Designing an antibody against the bacterial toxin RelE

The antibody covers a surface of RelE formed by a strand near the start of the chain and the helices that follow it, where leucines lie among charged side chains. The binder is an Fv, the paired heavy-chain and light-chain variable domains, and numbering runs sequentially along each chain. All structures and binding effects here are predicted by computation, not measured in a laboratory.

Target: MWVLERSPFLDGKLKRLNKNHPAETKAMLENLDKYLKALNEGANPINIQAGWIHHEPDGIKALDQKGTKGKPAQTRLYIFPAESSRQLHVITAGDKSSQRTDIQESRDYIKPLKERKHGKTV

Starting design: VH: QVQLVQSGAEVKKPGSSVKVSCKASGGTFNNYAISWVRQAPGQGLEWMGRIIPGSGDTNYAQKFQGRVTITADKSTSTAYMELSSLRSEDTAVYYCARGGHGFLFYYSIFAYWGQGTLVTVSS VL: DIQMTQSPSSVSASVGDRVTITCRASQGIYSSLAWYQQTPGKAPKLLIYAASKLASGVPSRFSGSGSGTDFTLTISSLQPEDFATYYCQQFDFFGATFGPGTKVDIK

Modelled complex:
């Protein structure tokens, strides 16, 4: 079974995002639940496709706000499925204005995880 | 099948402290917030605070700030709540509680509950 | 800072009755509300989260509605096992506030 991992930045980012975009935050977390369910049913991360999943560099995925009624703001939740450990890392979240920064923060966060996967121990 | 099992009932004198344990099984311990909720006899539920065991991050209700300490031992998958300077008003059943997956993981919503621990404060 | 109230404090009802319980937040909380059921001597049980979503294994006779400050729990046809106390709860990412409870008794 896959296990959720929360980064040290996540809870603060979600609190701030939820204050300004509560419906979008709810939708992203419901989409996370769908993504986790697909993983636990045996889907390979590269094969999980949906209109609410965006593929970013280094295997990072961004789950968006689809499922929100009306005209929602663009929001994204950044995740990384670490296959070898079966850990789904939930890293950060933001709106459209922060995407570049959020993507870079996510890449920095997962860098040690990818180095460990490639068998370098020290 | 997450299960939360709490330590037994306690009788304490005013001014002392109590430490209640909550052992988690059937799931991952480190990433799930463990909350403590109390209920005085014939009264409602009162959230006291929570810990995320992996990081040790805590947050306490204002009413209990300065009197409550919540800790976790990752090696035994056990959370602890210590309440100091006990008064008769602290007589209550103390519950530990945990969230679930997805939406229930990130919000303080309690899908799993311990059986409760009665703490009686009397002279 | 958010205070929760519930109405009524108690209600007497018969098996088969429709029971409606209300919860009010002191300020707008969008849909950040949960409902719990508690029978005497037992831990609370999650019924509804996000104002209207049924928790796993909860019978469909339970429903929740509302947003903003005013919320409702409805039991469409009361069953013997539904005689209990019901609590609403405001939630966020770090904490929670419970309402005072509504007791549903046998008439």
């Amino acid at each position: 079974m896959w296990v959720l991992e929360r980064s040290p930045f996540l809870d603060g980012k979600l609190k701030r995002l939820n204050k300004n975009h509560p419906a979008e935050t709810k939708a992203m977390l419901e989409n996370l639940d769908k993504y986790l369910k697909a993983l636990n049913e045996g889907a390979n991360p590269i094969n999980i496709q949906a209109g609410w999943i965006h593929h970013e560099p280094d295997g990072i995925k961004a789950l968006d706000q689809k499922g929100t009624k009306g005209k929602p703001a663009q929001t994204r939740l950044y995740i990384f499925p670490a296959e070898s450990s079966r850990q789904l890392h939930v890293i950060t979240a933001g709106d459209k204005s922060s995407q570049r920064t959020d993507i870079q923060e996510s890449r920095d966060y997962i860098k040690p995880l990818k180095e460990r996967k490639h068998g370098k121990t020290v | 099948q997450v299960q939360l099992v709490q330590s037994g009932a306690e009788v304490k004198k005013p001014g002392s402290s109590v430490k209640v344990s909550c052992k988690a099984s059937g799931g991952t311990f480190n990433n799930y917030a463990i909350s403590w909720v109390r209920q005085a006899p014939g009264q409602g539920l009162e959230w006291m605070g929570r810990i995320i065991p992996g990081s040790g991050d805590t947050n306490y209700a204002q009413k209990f700030q300065g009197r409550v300490t919540i800790t976790a031992d990752k090696s035994t998958s056990t959370a602890y709540m210590e309440l100091s300077s006990l008064r008769s008003e602290d007589t209550a059943v103390y519950y530990c509680a945990r969230g679930g997956h997805g939406f229930l993981f990130y919000y303080s919503i309690f899908a799993y509950w311990g059986q409760g621990t009665l703490v009686t404060v009397s002279s | 800072d958010i205070q929760m109230t519930q109405s009524p404090s108690s209600v007497s009802a018969s098996v088969g009755d429709r029971v409606t319980i209300t919860c009010r937040a002191s300020q707008g909380i969008y849909s950040s509300l949960a409902w719990y059921q508690q029978t005497p001597g037992k831990a609370p049980k999650l019924l509804i989260y996000a104002a209207s979503k049924l928790a796993s294994g909860v019978p469909s006779r339970f429903s929740g509605s509302g947003s903003g400050t005013d919320f409702t729990l409805t039991i469409s046809s009361l069953q013997p096992e539904d005689f209990a106390t019901y609590y609403c709860q405001q939630f966020d990412f770090f904490g929670a506030t419970f309402g005072p409870g509504t007791k549903v008794d046998i008439k």

Each candidate is built from the best design so far, the incumbent, and compared with it. The starting design is the first incumbent.

1. Q: What does heavy-chain Asn31Asp/Ile52Phe do together with light-chain Phe93Gly? A: The candidate ranks lower, with no reliable binding pose. In the incumbent, heavy-chain Asn31, in CDR-H1, hydrogen-bonds to the target's Glu5 and Leu4 backbone, while Ile52, in CDR-H2, rests against target Arg6. Light-chain Phe93, in CDR-L3, covers the target's Leu14, Asn18, Thr25 and Leu29. Aspartate may be repelled by Glu5, phenylalanine may crowd Arg6, and glycine has no side chain to pack. Any of these could be responsible.

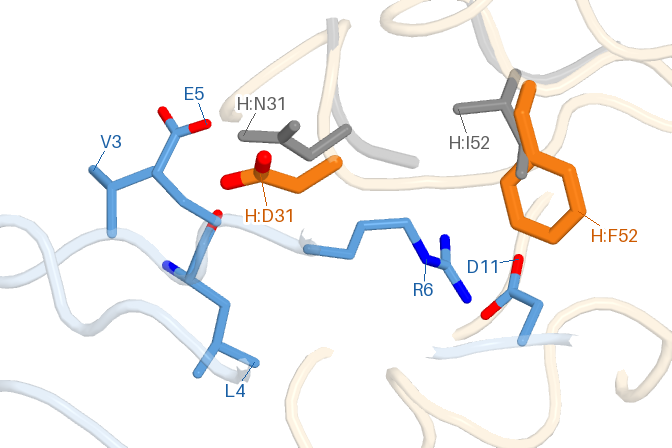
Heavy-chain Asn31Asp/Ile52Phe is laid onto the incumbent's pose near target Glu5 and Arg6, with old side chains gray, new ones orange and target residues blue. Here and below, any dashes link polar atoms that lie close in one sampled model; some don't hold up in repeat predictions, and the text doesn't count them.

2. Q: How does heavy-chain Tyr107His fare with light-chain Tyr30Trp/Phe93Gln? A: It is predicted to be harmful, and the model cannot place the antibody with confidence. Heavy-chain Tyr107, in CDR-H3, shares target Leu29 with light-chain Phe93, and light-chain Tyr30, in CDR-L1, lies against target Pro22. Histidine and glutamine probably make poorer partners for a leucine, though the bulkier tryptophan could also contribute.

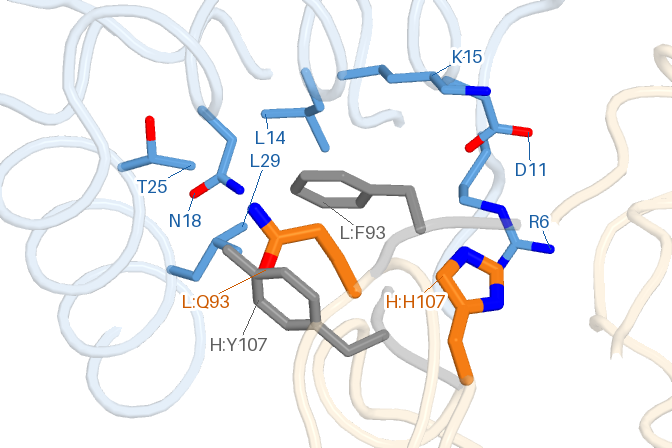
Light-chain Phe93Gln and heavy-chain Tyr107His are shown with target Leu14, Asn18, Thr25 and Leu29.

3. Q: What follows from heavy-chain Asn31Asp/Tyr106Pro? A: The pair is predicted to destabilize the complex, leaving the pose uncertain. Tyr106, in CDR-H3, sits against a hydrophobic patch made of the target's Leu10, Leu14, Leu29 and Leu32. Proline has much less reach and constrains the loop's backbone. Aspartate at 31, meanwhile, lacks the amide with which asparagine donates hydrogen bonds. Both are plausible causes.

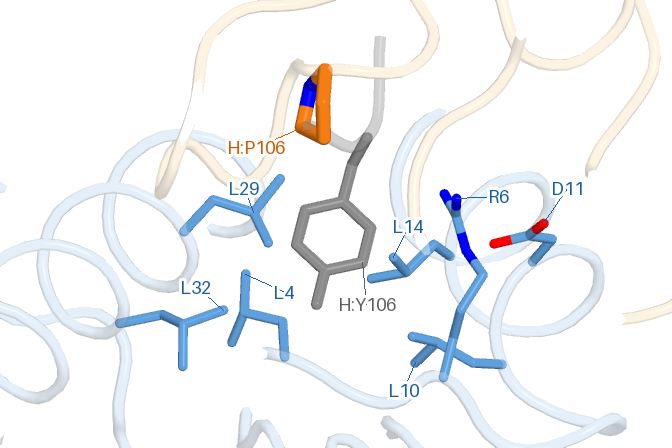
Heavy-chain Tyr106Pro is laid onto the incumbent's pose by target Leu10, Leu14, Leu29 and Leu32.

4. Q: Where does light-chain Lys53Arg/Phe93Lys rank? A: It ranks lower, without a dependable pose. Lys53, in CDR-L2, only grazes target Glu30, and arginine keeps its charge. The likelier culprit is lysine at 93, which would bring a positive charge to the target's Leu14 and Leu29, not far from its Lys15.

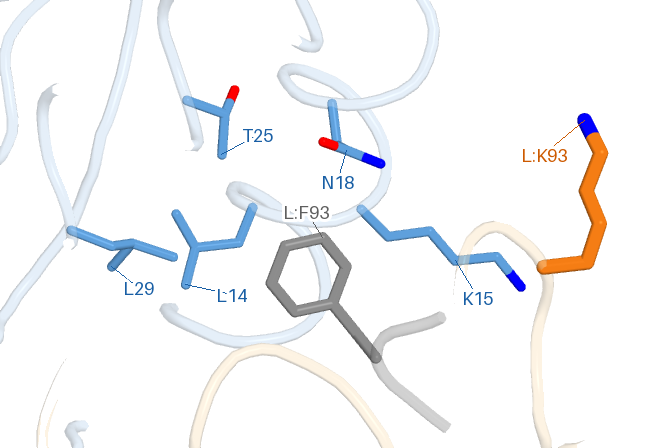
Light-chain Phe93Lys is laid onto the incumbent's pose beside target Leu14, Lys15 and Leu29.

5. Q: What happens with heavy-chain Phe103Asn/Tyr106Phe and light-chain Phe93Leu? A: The candidate ranks far higher and becomes the incumbent. Heavy-chain Phe106 keeps tyrosine's leucine contacts and also reaches the target's Arg6 and Val90, suggesting that the ring settles in better without a hydroxyl. In the same loop, Phe103 merely brushed target Leu29, whereas Asn103 lies against target Asp33 and forms a backbone hydrogen bond with it. Light-chain Leu93 gives up target Leu14 and Thr25 but stays on Asn18 and Leu29, remaining hydrophobic, unlike the earlier replacements there. Elsewhere, heavy-chain Ile52 gains target Asp11 and light-chain Phe94 gains target Asn18. The credit belongs to the set as a whole.

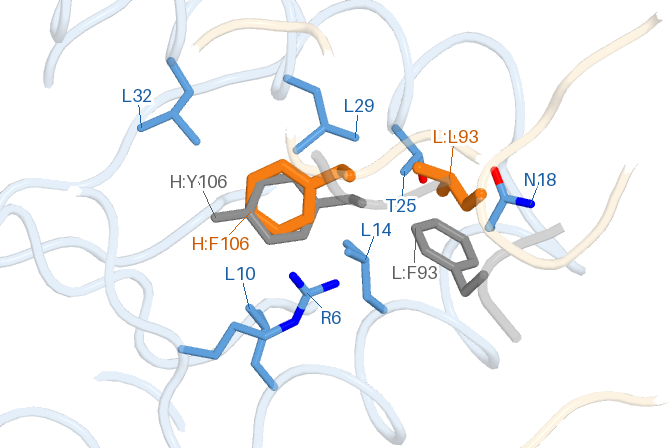
Heavy-chain Tyr106Phe and light-chain Phe93Leu appear with target Arg6, Leu10, Leu14, Asn18, Leu29 and Leu32.

6. Q: What is the effect of heavy-chain Thr28Leu/Ile52Leu/Phe105Tyr? A: It is predicted to be very harmful, and no trustworthy pose emerges. Thr28, in CDR-H1, hardly meets target Glu5, but Ile52 presses on the target's Arg6 and Asp11, and Phe105, in CDR-H3, on its Leu4 and Arg6. Shifting a branch point or adding a hydroxyl may upset a close fit around Arg6, although neither change is tested alone.

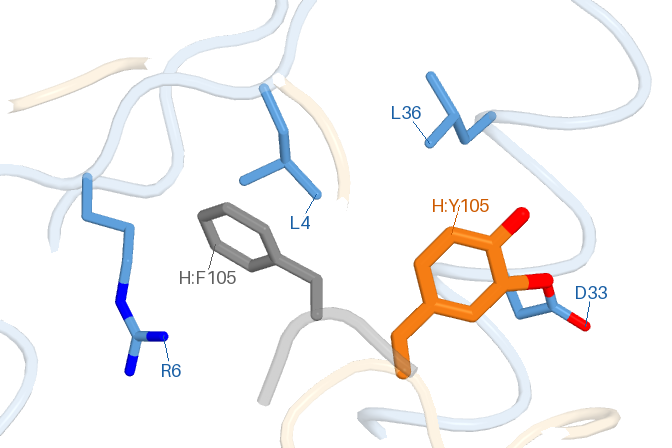
Heavy-chain Phe105Tyr is shown with target Leu4, Arg6, Asp33 and Leu36.

7. Q: How does heavy-chain Asp57Glu/His101Gly compare? A: The pair is predicted to be helpful and is carried forward. Asp57, in CDR-H2, lay against target Asp11 and formed a salt bridge with target Lys15. The longer Glu57 keeps the first contact but loses the bridge. Position 101, in CDR-H3, has no lasting contact with the target before or after. The contacts do not explain this gain.

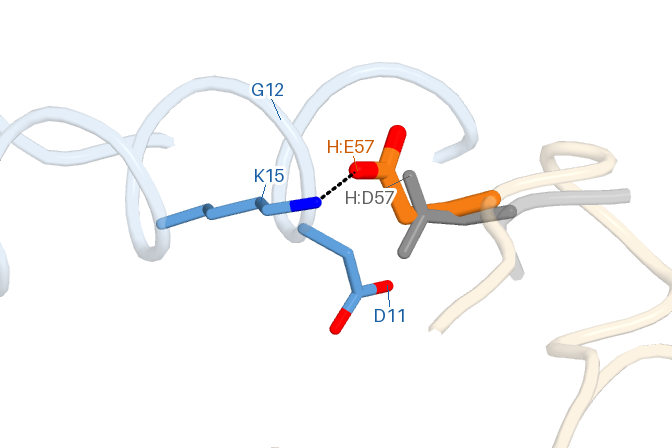
Heavy-chain Asp57Glu is drawn beside target Asp11, Gly12 and Lys15.

8. Q: What comes of heavy-chain Asn103Met/Phe106Val? A: This candidate ranks lower, and its pose shifts. Met103 retains target Asp33, with a backbone hydrogen bond, and adds Leu29 and Glu30. Val106, however, reaches only the target's Leu14 and Leu29, losing Arg6, Leu10, Leu32 and Val90. Light-chain Leu93 and Phe94 lose target Leu29 and Asn18, respectively. Like charges also draw close: heavy-chain Arg50 to target Arg6, and heavy-chain Glu57 to target Asp11. Valine seems too small for the patch, and methionine's added contacts do not appear to compensate.

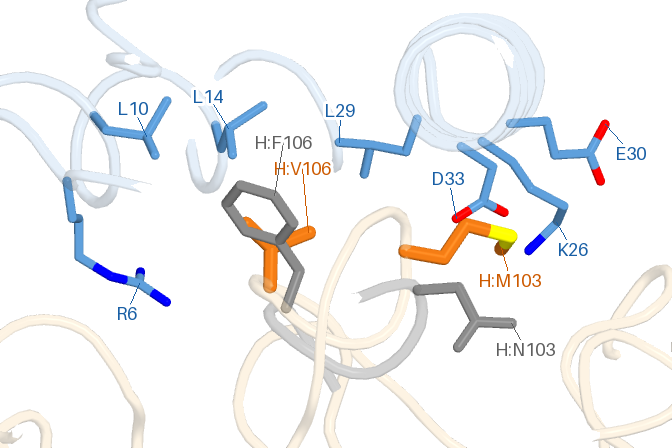
Heavy-chain Asn103Met/Phe106Val is shown with target Arg6, Leu10, Leu14, Leu29, Glu30 and Asp33.

9. Q: What about heavy-chain Phe106Glu with light-chain Tyr30Leu? A: The combination is predicted to destabilize the complex greatly, and the pose becomes unreliable. Light-chain Tyr30 by now just skims target Lys26, so suspicion falls on heavy-chain Glu106. Burying a carboxylate among leucines is costly, and nearby target Arg6 may not be enough to offset that.

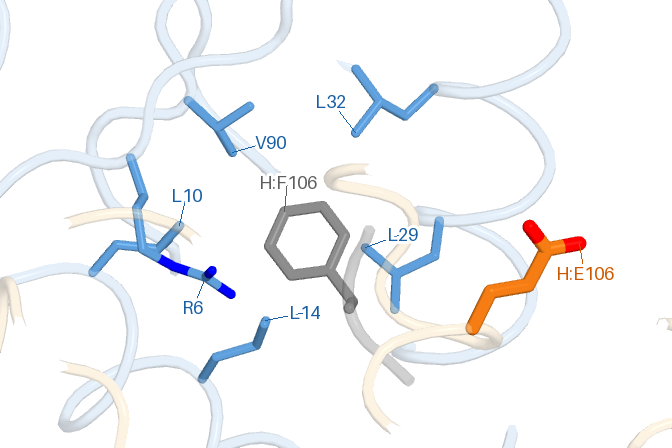
Heavy-chain Phe106Glu is laid onto the incumbent's pose among target Arg6, Leu10, Leu14, Leu29, Leu32 and Val90.

10. Q: How does heavy-chain Tyr32Arg do alongside light-chain Phe94Asp? A: It is predicted to be harmful. Heavy-chain position 32, in CDR-H1, has only a glancing contact with target Arg6 either way. Light-chain Phe94, in CDR-L3, covered the target's Lys15 and Asn18; aspartate keeps only Lys15 and forms no salt bridge despite its opposite charge. Heavy-chain Asn103 regains a backbone hydrogen bond with target Asp33, but heavy-chain Asn31 loses one to the Arg6 backbone, and light-chain Leu93 leaves Leu29. The ring at 94 may offer more through packing than aspartate does through charge, though the new arginine could share the blame.

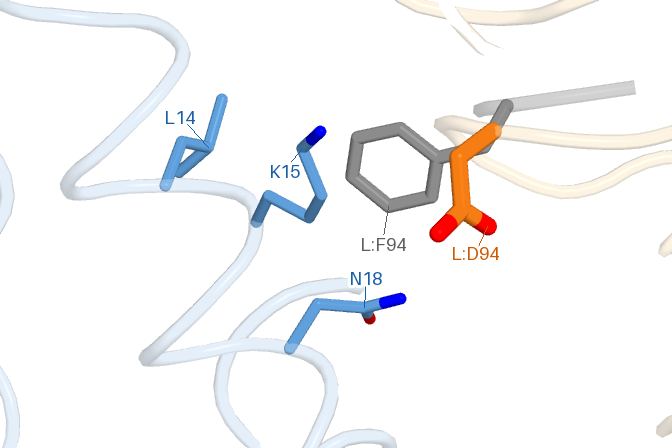
Light-chain Phe94Asp appears next to target Leu14, Lys15 and Asn18.

11. Q: Where does heavy-chain Phe106Tyr with light-chain Phe94Ile stand? A: It ranks far lower and yields no convincing pose. The heavy-chain change returns a hydroxyl to the leucine patch, while the light-chain change removes the flat ring lying on target Lys15 and Asn18. The result fits a preference for phenylalanine at 106, but the starting design did dock with tyrosine there, so isoleucine or the altered surroundings may matter too.

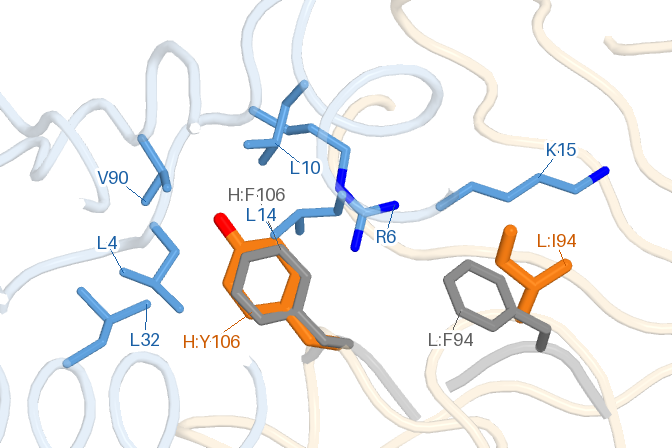
Heavy-chain Phe106Tyr and light-chain Phe94Ile are drawn with target Leu10, Leu14, Lys15, Leu32 and Val90.

12. Q: What does heavy-chain Asn31Asp/Phe106Pro do to this incumbent? A: The pair is predicted to be strongly harmful, with the antibody's placement left in doubt. Asn31 hydrogen-bonds to the backbone of target Leu4 and Arg6, and Phe106 fills the leucine patch. As in candidate 3, both anchors are probably disturbed, and their effects cannot be separated.

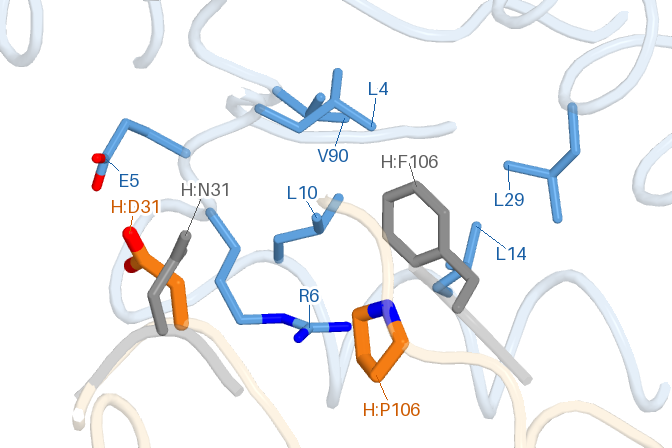
Heavy-chain Asn31Asp/Phe106Pro is laid onto the incumbent's pose near target Leu4, Glu5, Arg6, Leu10, Leu14 and Leu29.

13. Q: What results from heavy-chain Thr28Ala/Asn59Gly? A: The pair is predicted to be harmless, ranking about level with the incumbent, which stays. Thr28 only brushed target Glu5, and Asn59, in CDR-H2, did the same with target Lys15. Neither smaller replacement keeps a steady contact, suggesting that these marginal touches contribute little.

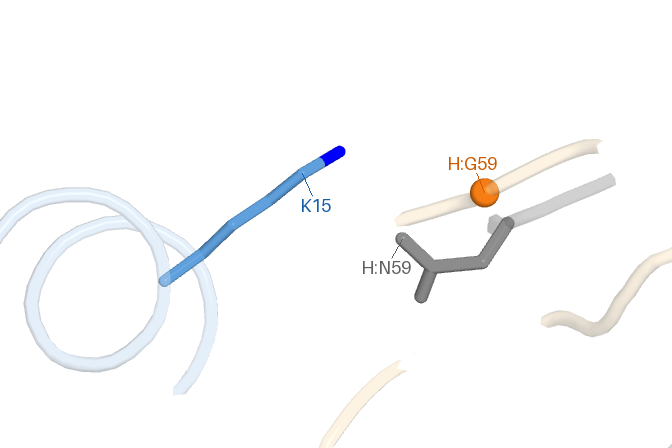
Heavy-chain Asn59Gly is shown near target Lys15.

14. Q: How does heavy-chain Gly54Ala fare with light-chain Tyr30Thr? A: The candidate is predicted to stabilize the complex and becomes the incumbent. Heavy-chain Gly54, in CDR-H2, scarcely reached target Pro8, whereas alanine, with its added methyl group, rests on target Arg6. Neighbouring heavy-chain Ser55 gains a hydrogen bond to target Asp11. Light-chain Thr30 turns tyrosine's faint contact with target Lys26 into a hydrogen bond. Either change, or both, may account for the gain.

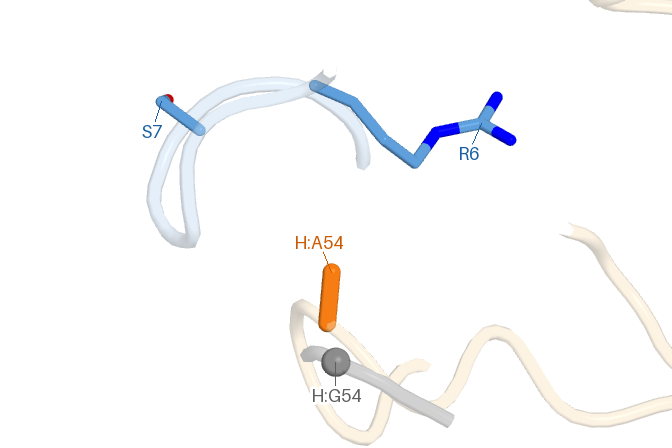
Heavy-chain Gly54Ala is shown beside target Arg6 and Ser7.

Candidate 14 is the best design overall. It ranks far higher than the start, and its interface is predicted with confidence. It carries heavy-chain Gly54Ala/Asp57Glu/His101Gly/Phe103Asn/Tyr106Phe and light-chain Tyr30Thr/Phe93Leu.

Final design: VH: QVQLVQSGAEVKKPGSSVKVSCKASGGTFNNYAISWVRQAPGQGLEWMGRIIPASGETNYAQKFQGRVTITADKSTSTAYMELSSLRSEDTAVYYCARGGGGNLFFYSIFAYWGQGTLVTVSS VL: DIQMTQSPSSVSASVGDRVTITCRASQGITSSLAWYQQTPGKAPKLLIYAASKLASGVPSRFSGSGSGTDFTLTISSLQPEDFATYYCQQFDLFGATFGPGTKVDIK

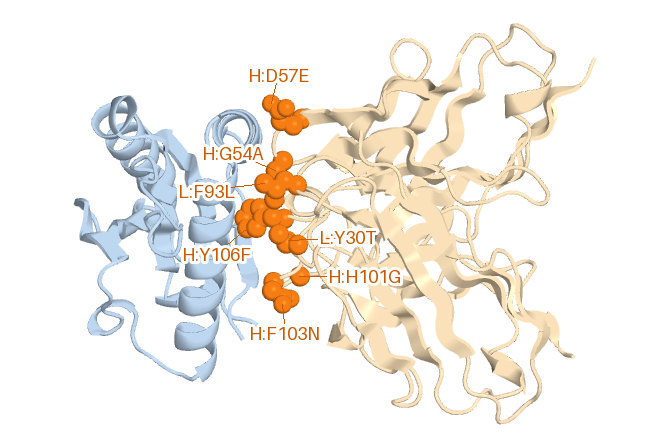
The whole final complex shows the target in pale blue, the binder in pale orange and the side chains that differ from the start as orange spheres.

What does this surface of RelE want? Since every candidate combines changes, the preferences at single positions are inferences. The predictions favor a large nonpolar ring, phenylalanine, at heavy-chain 106, against the target's Leu10, Leu14, Leu29, Leu32 and Val90. Around target Arg6, they favor close packing by heavy-chain Ile52, Ala54 and Phe105, with neutral Asn31 hydrogen-bonding to the strand's backbone. On the light chain, they favor a hydrophobic residue such as leucine at 93 for target Leu29, and a ring at 94 for target Lys15 and Asn18. Small hydroxyl side chains suit the charged rim, with heavy-chain Ser55 at target Asp11 and light-chain Thr30 at target Lys26.

The predictions argue against valine, proline or glutamate at heavy-chain 106, aspartate at heavy-chain 31, glycine or polar residues at light-chain 93, and loss of the ring at light-chain 94.